# Design review: an antibody Fv against a Rickettsia dehydratase

The binder covered a face of β-strands, with adjoining loops and part of a helix, on the putative pterin-4-alpha-carbinolamine dehydratase of Rickettsia canadensis. This surface mixed exposed hydrophobic side chains with acidic and basic ones.

Target sequence: MTVLSEKKCIPCEGGVPPLEKKEIDKLLAELQNEWQVNELGHLYKKYKFPNFVKALDFANKIAAIAEQEVHHPNLNISWGVCNVEIWTHKINGLTENDFILAAKIESKI

Starting design: VH: QVQLQQSGPRLVRPSQTLSLTCAISGDSISKERSVWSWIRQSPSRGLEWLGRTVFFRGVKNYYAVSVKSRITVNPDTSRNQFTLQLNSVTPEDTALYYCARHDEDGTVIIEFAYWGQGTLVTVSS VL: QSALTQPASVSGSPGQSITISCTGTSSLVGYMGSVSWYQQHPDKAPKVLLYDVDPRPSGVSSRFSGSKSGNTASLTISGLQAEDQADYHCSSLANSETRVFGGGTKLTVL

In silico complex, binder last:
């Protein structure tokens, strides 16, 4: 039994099918309560901060994680906010890697 | 500037297919990251989301569990419109039907930012 | 029956502040951080007031504000006016993909 944040993202080789709804719901339950799948089918969370610099500092921490995992989120940064959106581009959907990345972001707050 | 104009029959017989159209002006239905939704409202059930069609590197549809076996939402890019088909209707499907278009703020989706005028559909024999 | 619970009605006098709650009551309603609020006058389509808990779309009065705590989101209307008399609906994403609405709250301005 392995905690999501301890797993390693595996490169998507084109043979990885998108997760089904039941699998997504299970992984959302393992992930912390503040993550959701948005209307586009992407994993999403809004992080709030006291100011712009703190939001940007957080985005840089995410960047380090994403480079290590070779799996990258979409980030939207504004004053006191960092919005994080994660999906697997090659399949235009969600894989376990998306949830692993989200869990690693949560563990390194 | 974005306007949603609904059309379709007001009376449908039980067991038939309810078919409604939402025509879009002031924007393109196929714009990347766009979300187009159907909602209905009845006194007994309140507002009820039925489904959405999403344009993001292709088209993907999402449906409410309660109607998933009977519903189809189809975009038609050539006519800049999208349709709702609900098969095998019963009097329980009598409702005021709305279409809606998203808006966004950064990466945040506002699913029902623009609403059509509503179409009251009665299902009876 | 709804996965989101709202009071059936609330009332207030002009100039007062009122709050309408929206509570997730089903294990299928995950996170209340995506709650949106809609105002609906009789015989009109709903109009979005707030999204993602507290931001307002352009053209929505700053008298409308949103917050959340735990599994409950709140809409607050300050400086209550006669034209605020309407139905108010909350909405959120329930688990993956699914959108849900609360049962609605009728606001009466006395």
């Amino acid at each position: 039994m392995t905690v999501l944040s301890e797993k390693k993202c595996i490169p998507c080789e084109g043979g990885v099918p998108p997760l089904e709804k039941k699998e997504i719901d299970k992984l959302l339950a393992e992930l912390q309560n503040e993550w959701q799948v948005n209307e586009l089918g992407h994993l999403y969370k809004k992080y709030k901060f006291p100011n712009f610099v703190k939001a940007l500092d957080f985005a840089n921490k995410i960047a380090a994680i994403a480079e290590q995992e070779v799996h990258h989120p979409n980030l939207n940064i504004s004053w006191g906010v960092c919005n994080v959106e994660i999906w697997t581009h090659k399949i235009n959907g969600l894989t376990e890697n998306d949830f692993i990345l989200a869990a690693k972001i949560e563990s390194k707050i | 500037q974005v306007q949603l104009q609904q059309s379709g029959p007001r009376l449908v017989r039980p067991s038939q297919t309810l078919s409604l159209t939402c025509a879009i002006s002031g924007d393109s239905i196929s714009k990347e990251r766009s979300v187009w939704s159907w909602i209905r409202q009845s006194p007994s059930r309140g507002l009820e989301w039925l489904g959405r069609t999403v344009f993001f590197r292709g088209v993907k549809n999402y449906y409410a569990v309660s109607v998933k076996s009977r519903i189809t939402v189809n975009p038609d890019t050539s006519r800049n419109q999208f349709t709702l088909q609900l098969n095998s209707v019963t009097p329980e499907d009598t409702a005021l039907y709305y279409c809606a278009r998203h808006d966004e703020d950064g990466t945040v989706i506002i699913e029902f930012a623009y609403w059509g005028q509503g179409t009251l559909v009665t299902v009876s024999s | 029956q709804s996965a989101l619970t709202q009071p059936a009605s609330v009332s207030g006098s002009p100039g007062q502040s009122i709050t309408i709650s929206c509570t997730g009551t089903s294990s299928l309603v995950g996170y209340m951080g995506s709650v949106s609020w809609y105002q609906q006058h009789p015989d009109k389509a709903p109009k979005v007031l707030l999204y993602d808990v507290d931001p307002r779309p352009s053209g929505v009065s700053s008298r409308f504000s949103g917050s959340k705590s735990g599994n409950t989101a709140s809409l607050t209307i300050s400086g209550l006016q006669a034209e605020d008399q309407a139905d108010y609906h909350c909405s959120s994403l329930a688990n993956s993909e699914t959108r849900v609405f609360g049962g609605g709250t009728k606001l009466t301005v006395l």

All structures and changes in binding described here were computed, and none was measured. Residues were numbered sequentially along each chain, not by an antibody scheme. Each round tested a mutation on the best design so far, called the reference.

## 1. Heavy-chain glutamate 111 to aspartate

In CDR-H3, heavy-chain Glu111 lay against target Glu39 despite their like charges. Predicted binding was weaker with aspartate, and the start remained the reference. Asp111 stayed near that acid but no longer packed against it, so shortening probably kept the repulsion while giving up useful contact.

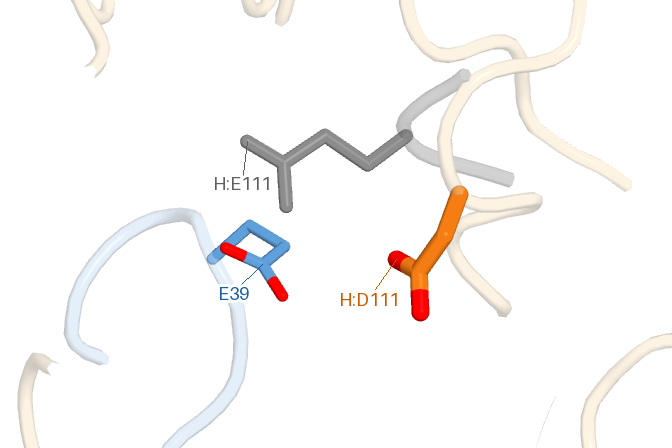
Heavy-chain glutamate 111 (gray) to aspartate (orange), with target Glu39 (blue). Dashes in these pictures mark polar contacts in a single prediction; the text follows the consensus of the predictions, so the two can differ.

## 2. Heavy-chain threonine 107 to isoleucine

Heavy-chain Thr107, also in CDR-H3, touched target Asn76. The mutation was predicted to stabilize the complex and was carried forward. Ile107 kept that contact and reached target Tyr44, Asn83, Val84 and Glu85. The larger, nonpolar side chain likely covered the strand surface more fully, since even polar residues offer carbon atoms to pack against.

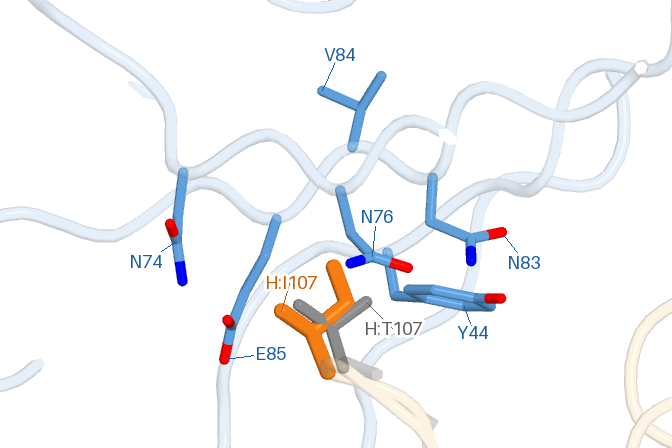
Heavy-chain threonine 107 to isoleucine, with target Tyr44, Asn76, Asn83, Val84 and Glu85.

## 3. Heavy-chain phenylalanine 56 to histidine

Heavy-chain Phe56 in CDR-H2 rested on target His42 and Trp87, with a backbone hydrogen bond to Asn92. Predicted binding hardly changed, and the reference stood. His56 traded the Trp87 contact for target Leu40 and added hydrogen bonds to His42 and Asn92, which may have offset the lost aromatic packing.

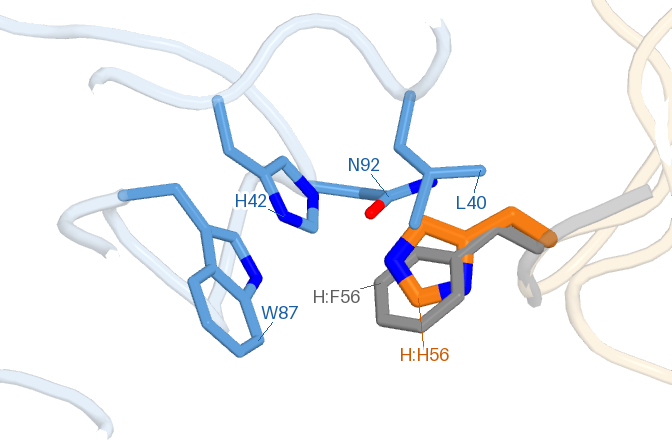
Heavy-chain phenylalanine 56 to histidine, with target Leu40, His42, Trp87 and Asn92.

## 4. Light-chain aspartate 52 to glutamine

From CDR-L2, light-chain Asp52 hydrogen-bonded to target Tyr44 and formed a salt bridge with Lys46. Glutamine left predicted binding about level and was not kept. Gln52 bonded to target Gln36 instead. New contacts elsewhere, including light-chain Tyr31 against target Leu28, perhaps compensated for the missing charge pair.

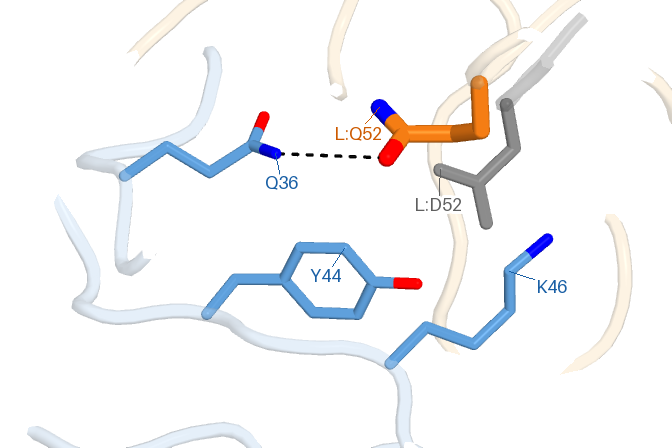
Light-chain aspartate 52 to glutamine, with target Gln36, Tyr44 and Lys46.

## 5. Heavy-chain valine 108 to tryptophan

Heavy-chain Val108 in CDR-H3 sat against target Tyr44. Tryptophan brought a large predicted loss, so valine stayed. The binder could no longer be placed reliably, leaving no contacts to interpret. The indole may have been too bulky for the space beside the strands.

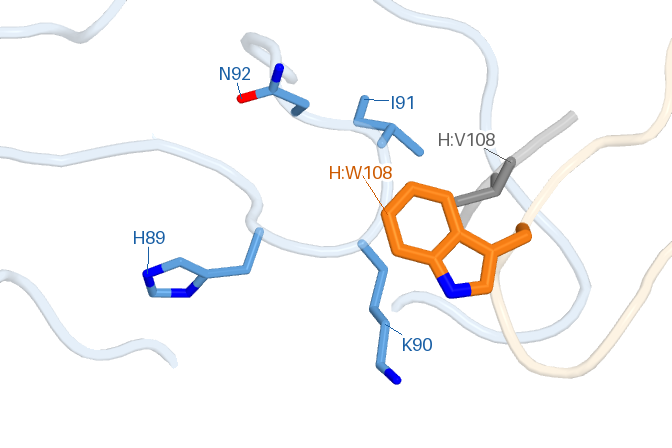
Heavy-chain valine 108 to tryptophan, with the old binder overlaid on the new pose and target His89, Lys90, Ile91 and Asn92 drawn.

## 6. Heavy-chain valine 54 to histidine

In CDR-H2, heavy-chain Val54 made a hydrophobic contact with target Leu40. Histidine was predicted to destabilize the complex severely and was dropped. The resulting pose was uncertain, but a larger, polar ring plausibly suited the leucine less well than a compact aliphatic group.

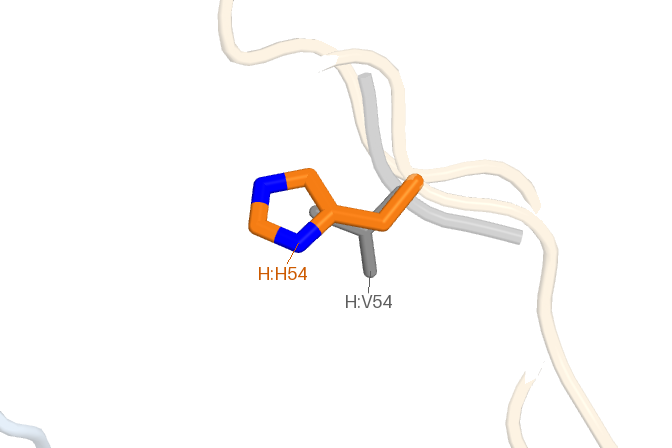
Heavy-chain valine 54 to histidine, with the old binder overlaid on the new pose and no target residue near enough to draw.

## 7. Light-chain tyrosine 31 to asparagine

Light-chain Tyr31 in CDR-L1 met target Gln36 through packing and a backbone hydrogen bond. The prediction was essentially unchanged, and tyrosine was retained. Asn31 only grazed Gln36, while contacts appeared elsewhere, such as heavy-chain Tyr62 with target Gly41. The interface apparently adjusted to the missing ring.

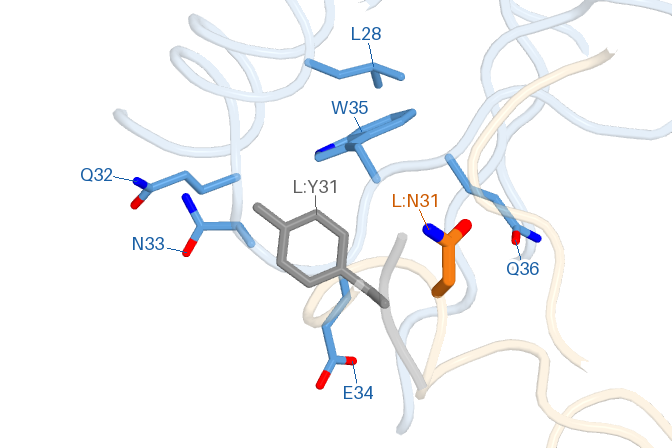
Light-chain tyrosine 31 to asparagine, with target Leu28, Glu34, Trp35 and Gln36.

## 8. Heavy-chain glutamate 104 to glutamine

Heavy-chain Glu104 in CDR-H3 had no consistent contact with the target. Predicted binding was far weaker with glutamine, and the reference held. No dependable pose emerged, and the contacts did not explain the result. One possibility was that the charge helped maintain the loop's shape.

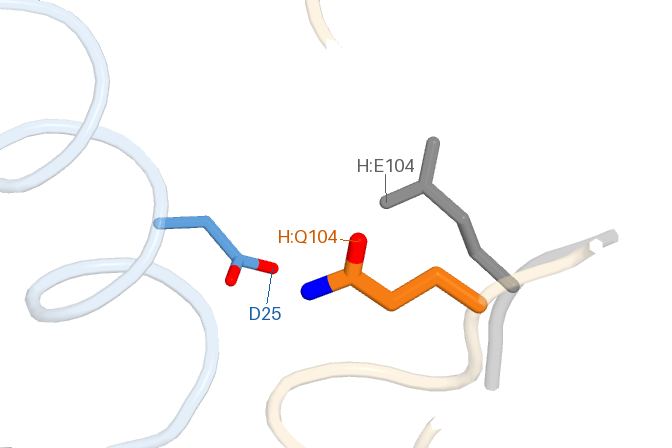
Heavy-chain glutamate 104 to glutamine, with the old binder overlaid on the new pose and target Asp25 drawn.

## 9. Light-chain serine 96 to valine

Light-chain Ser96 in CDR-L3 nestled against target Ile24 and Val37 and hydrogen-bonded to Asp25. Valine gave neither a predicted gain nor a loss, so serine remained. Val96 lay against target Lys21, Ile24 and Asp25 without those hydrogen bonds, suggesting that compact packing on the helix could substitute for them.

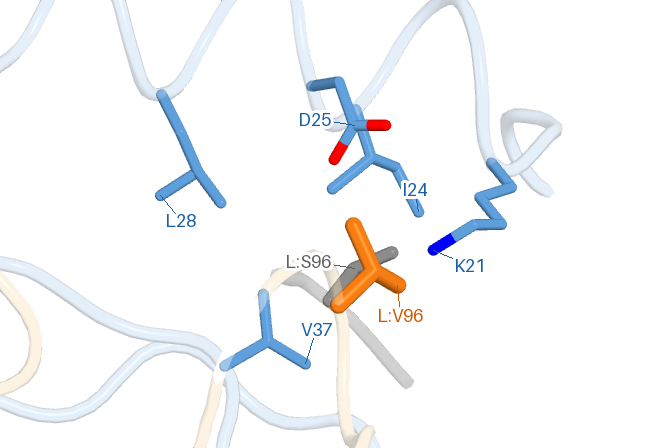
Light-chain serine 96 to valine, with target Lys21, Ile24, Asp25 and Val37.

## 10. Light-chain leucine 93 to lysine

Light-chain Leu93, in the same loop, contacted target Asn38 and Glu39. A large predicted loss followed, and the mutation was discarded. Lys93 formed a salt bridge with Glu39 and a hydrogen bond to target Gln36, but target Tyr44 lost its packing with heavy-chain Ile107 and its hydrogen bond to light-chain Asp52. That disturbance, with the cost of partly burying a charge, probably outweighed the new bonds.

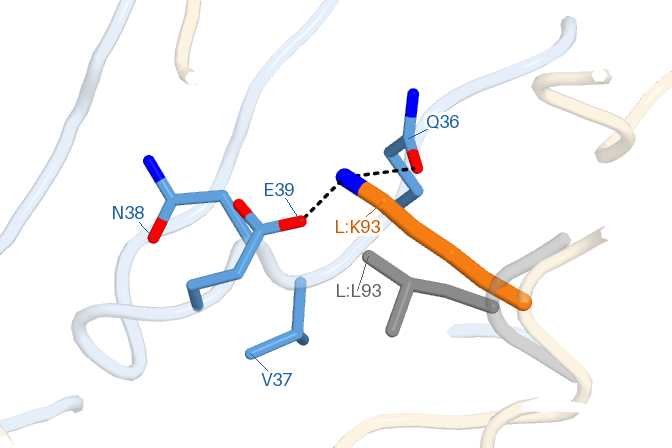
Light-chain leucine 93 to lysine, with target Gln36, Val37, Asn38 and Glu39.

## 11. Light-chain serine 96 to glutamate

Light-chain Ser96 still bonded to target Asp25 and touched Ile24 and Val37. Glutamate made predicted binding much weaker and was not adopted. The pose was too uncertain to read, though a longer, acidic side chain could have both crowded the helix and repelled Asp25.

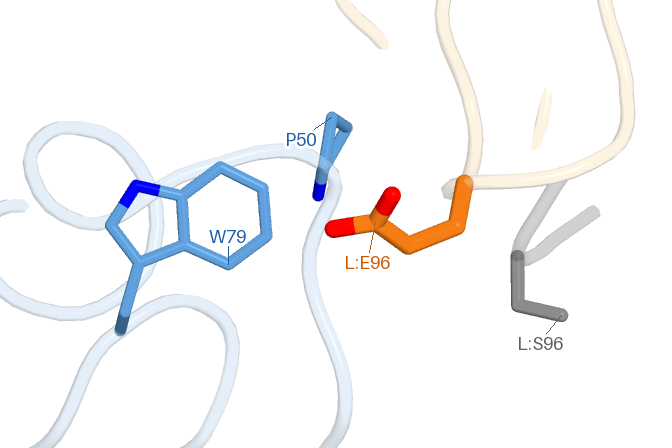
Light-chain serine 96 to glutamate, with the old binder overlaid on the new pose and target Pro50 and Trp79 drawn.

## 12. Light-chain glycine 33 to asparagine

Light-chain Gly33 in CDR-L1 made only glancing contact with target Gln36. Asparagine gave a slight predicted gain and entered the reference. Asn33 hydrogen-bonded to target Glu34, which likely helped. Losses elsewhere, including some CDR-L2 bonding to target Lys46, may have limited the benefit.

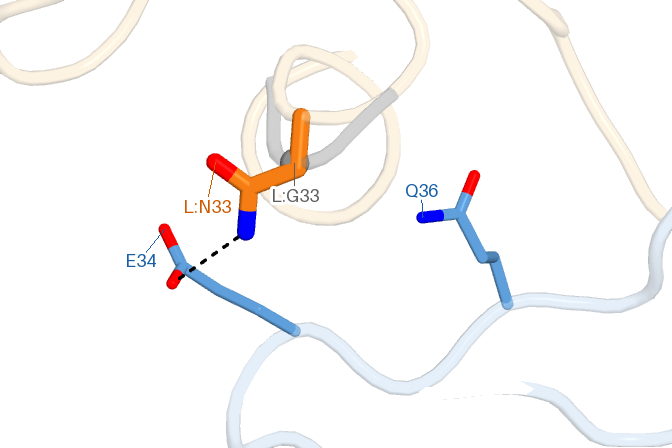
Light-chain glycine 33 to asparagine, with target Glu34 and Gln36.

## 13. Heavy-chain phenylalanine 56 to histidine

In the updated reference, heavy-chain Phe56 still lay on target His42 and Trp87. Predicted binding was again about the same, and phenylalanine stayed. His56 lost Trp87 but added hydrogen bonds to target His42 and Asn92, consistent with an even exchange of packing for polar contact.

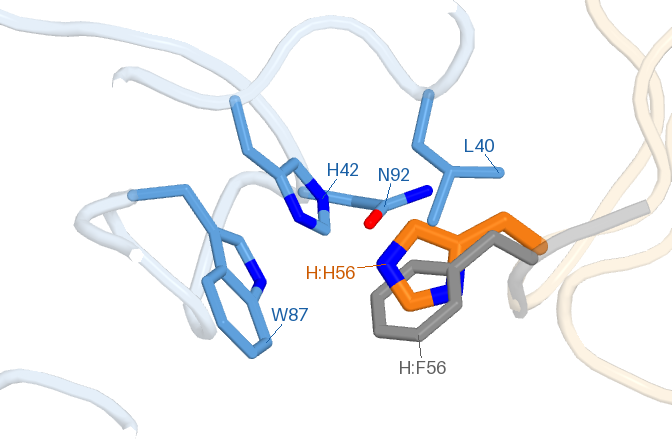
Heavy-chain phenylalanine 56 to histidine, with target Leu40, His42, Trp87 and Asn92.

## 14. Light-chain proline 55 to aspartate

Light-chain Pro55 in CDR-L2 scarcely reached target Lys46. Predicted binding was stronger with aspartate, and this variant became the reference. Asp55 formed a salt bridge with that lysine while other contacts held. The gain probably came from adding a complementary charge without disturbing the rest of the interface.

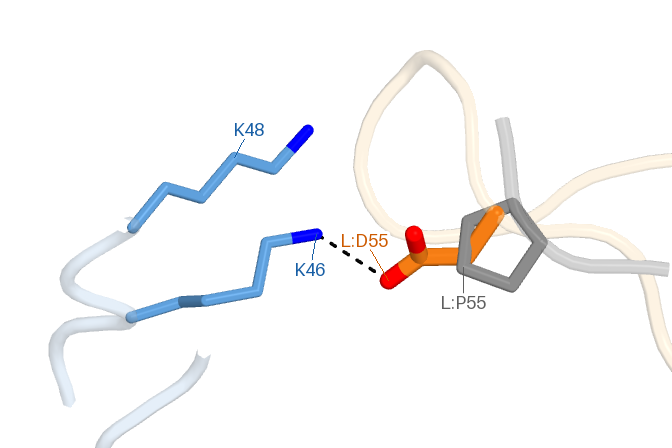
Light-chain proline 55 to aspartate, with target Lys46 and Lys48.

## 15. Light-chain serine 96 to tyrosine

Light-chain Ser96 had kept its contacts with target Ile24, Asp25 and Val37. Tyrosine was predicted to destabilize the complex and was set aside. Tyr96 packed and hydrogen-bonded along the helix, but heavy-chain Ile109 left target Leu40, and light-chain Asn33 lost its bond to target Glu34. Accommodating the ring may have shifted the binder.

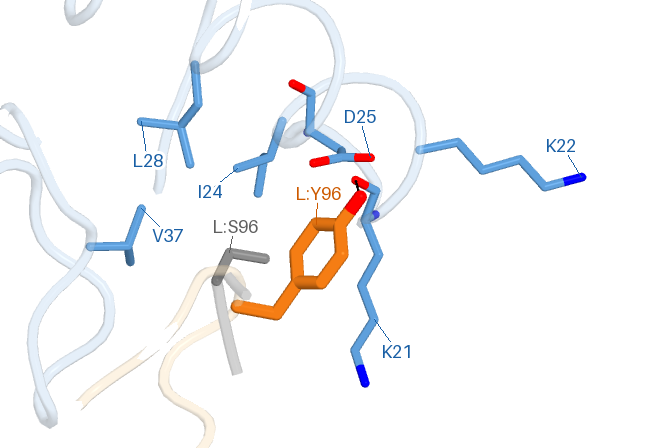
Light-chain serine 96 to tyrosine, with target Lys21, Ile24, Asp25, Leu28 and Val37.

## 16. Light-chain serine 34 to lysine

By this round, light-chain Ser34 in CDR-L1 only brushed target Gln36. The result was a slight predicted loss, leaving the reference unchanged. Lys34 met target Gln36 and Tyr44 and formed a salt bridge with Glu39, but light-chain contacts with target Ile24 and Leu28 fell away. The charge pair apparently did not quite repay that packing.

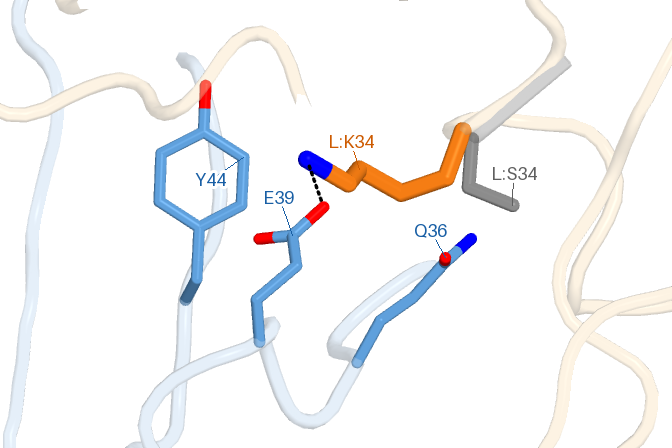
Light-chain serine 34 to lysine, with target Gln36, Glu39 and Tyr44.

## 17. Heavy-chain arginine 57 to glycine

Heavy-chain Arg57 in CDR-H2 had marginal contact with target His89 and Asn92. Predicted binding held steady, and the mutation was not carried forward. Gly57 bonded to Asn92 through its backbone, so the arginine side chain seemed dispensable.

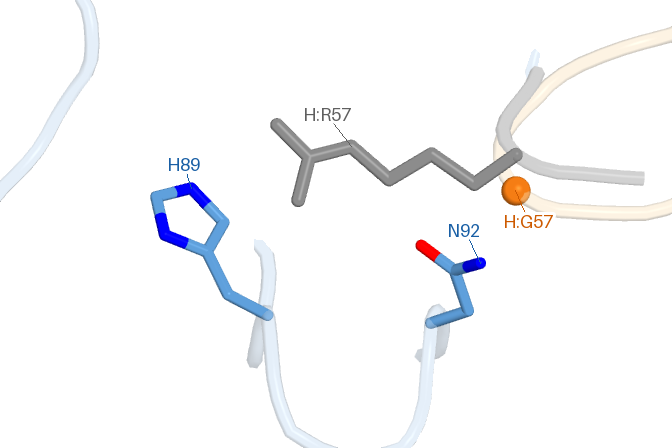
Heavy-chain arginine 57 to glycine, with target His89 and Asn92.

## The best design and what the predictions favored

The best design came from round 14. It combined heavy-chain threonine 107 to isoleucine, light-chain glycine 33 to asparagine and light-chain proline 55 to aspartate. Its predicted binding was far stronger than the start's, and its interface was modelled with confidence.

Final design: VH: QVQLQQSGPRLVRPSQTLSLTCAISGDSISKERSVWSWIRQSPSRGLEWLGRTVFFRGVKNYYAVSVKSRITVNPDTSRNQFTLQLNSVTPEDTALYYCARHDEDGIVIIEFAYWGQGTLVTVSS VL: QSALTQPASVSGSPGQSITISCTGTSSLVGYMNSVSWYQQHPDKAPKVLLYDVDDRPSGVSSRFSGSKSGNTASLTISGLQAEDQADYHCSSLANSETRVFGGGTKLTVL

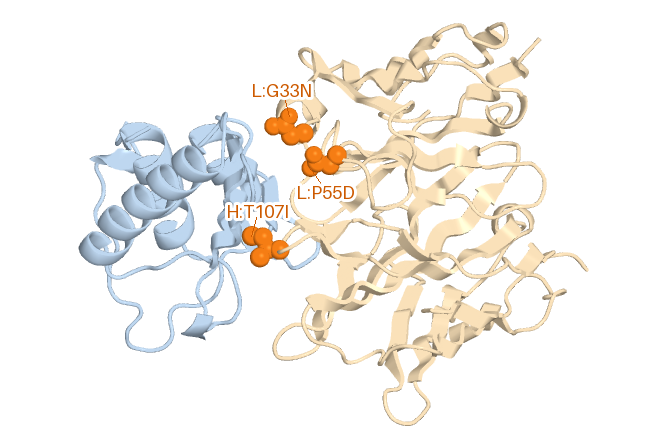
The whole final complex, with the target pale blue, the binder pale orange and side chains that differ from the start as orange spheres.

On the heavy chain, the predictions favored branched aliphatic side chains: Ile107 across the target's strands, Val108 on target Tyr44, and Val54 and Ile109 on target Leu40. Heavy-chain position 56 accepted phenylalanine or histidine, while glutamate was preferred to its close relatives at 104 and 111.

Polar contacts complemented this packing. Light-chain Asp52, Asp54 and Asp55 faced target Lys46 and Lys48, although Asp52 was replaceable when tested, and light-chain Asn33 bonded to target Glu34. Heavy-chain Arg33 and light-chain Arg99 paired with target Glu85 and Glu39, respectively, but were never varied. At the target's helix, light-chain position 96 fared best small and uncharged.

The predictions argued against large rings at heavy-chain 54 and 108, against bulk or acid at light-chain 96, and against lysines at light-chain 34 and 93, where a new salt bridge to target Glu39 came with lost packing elsewhere.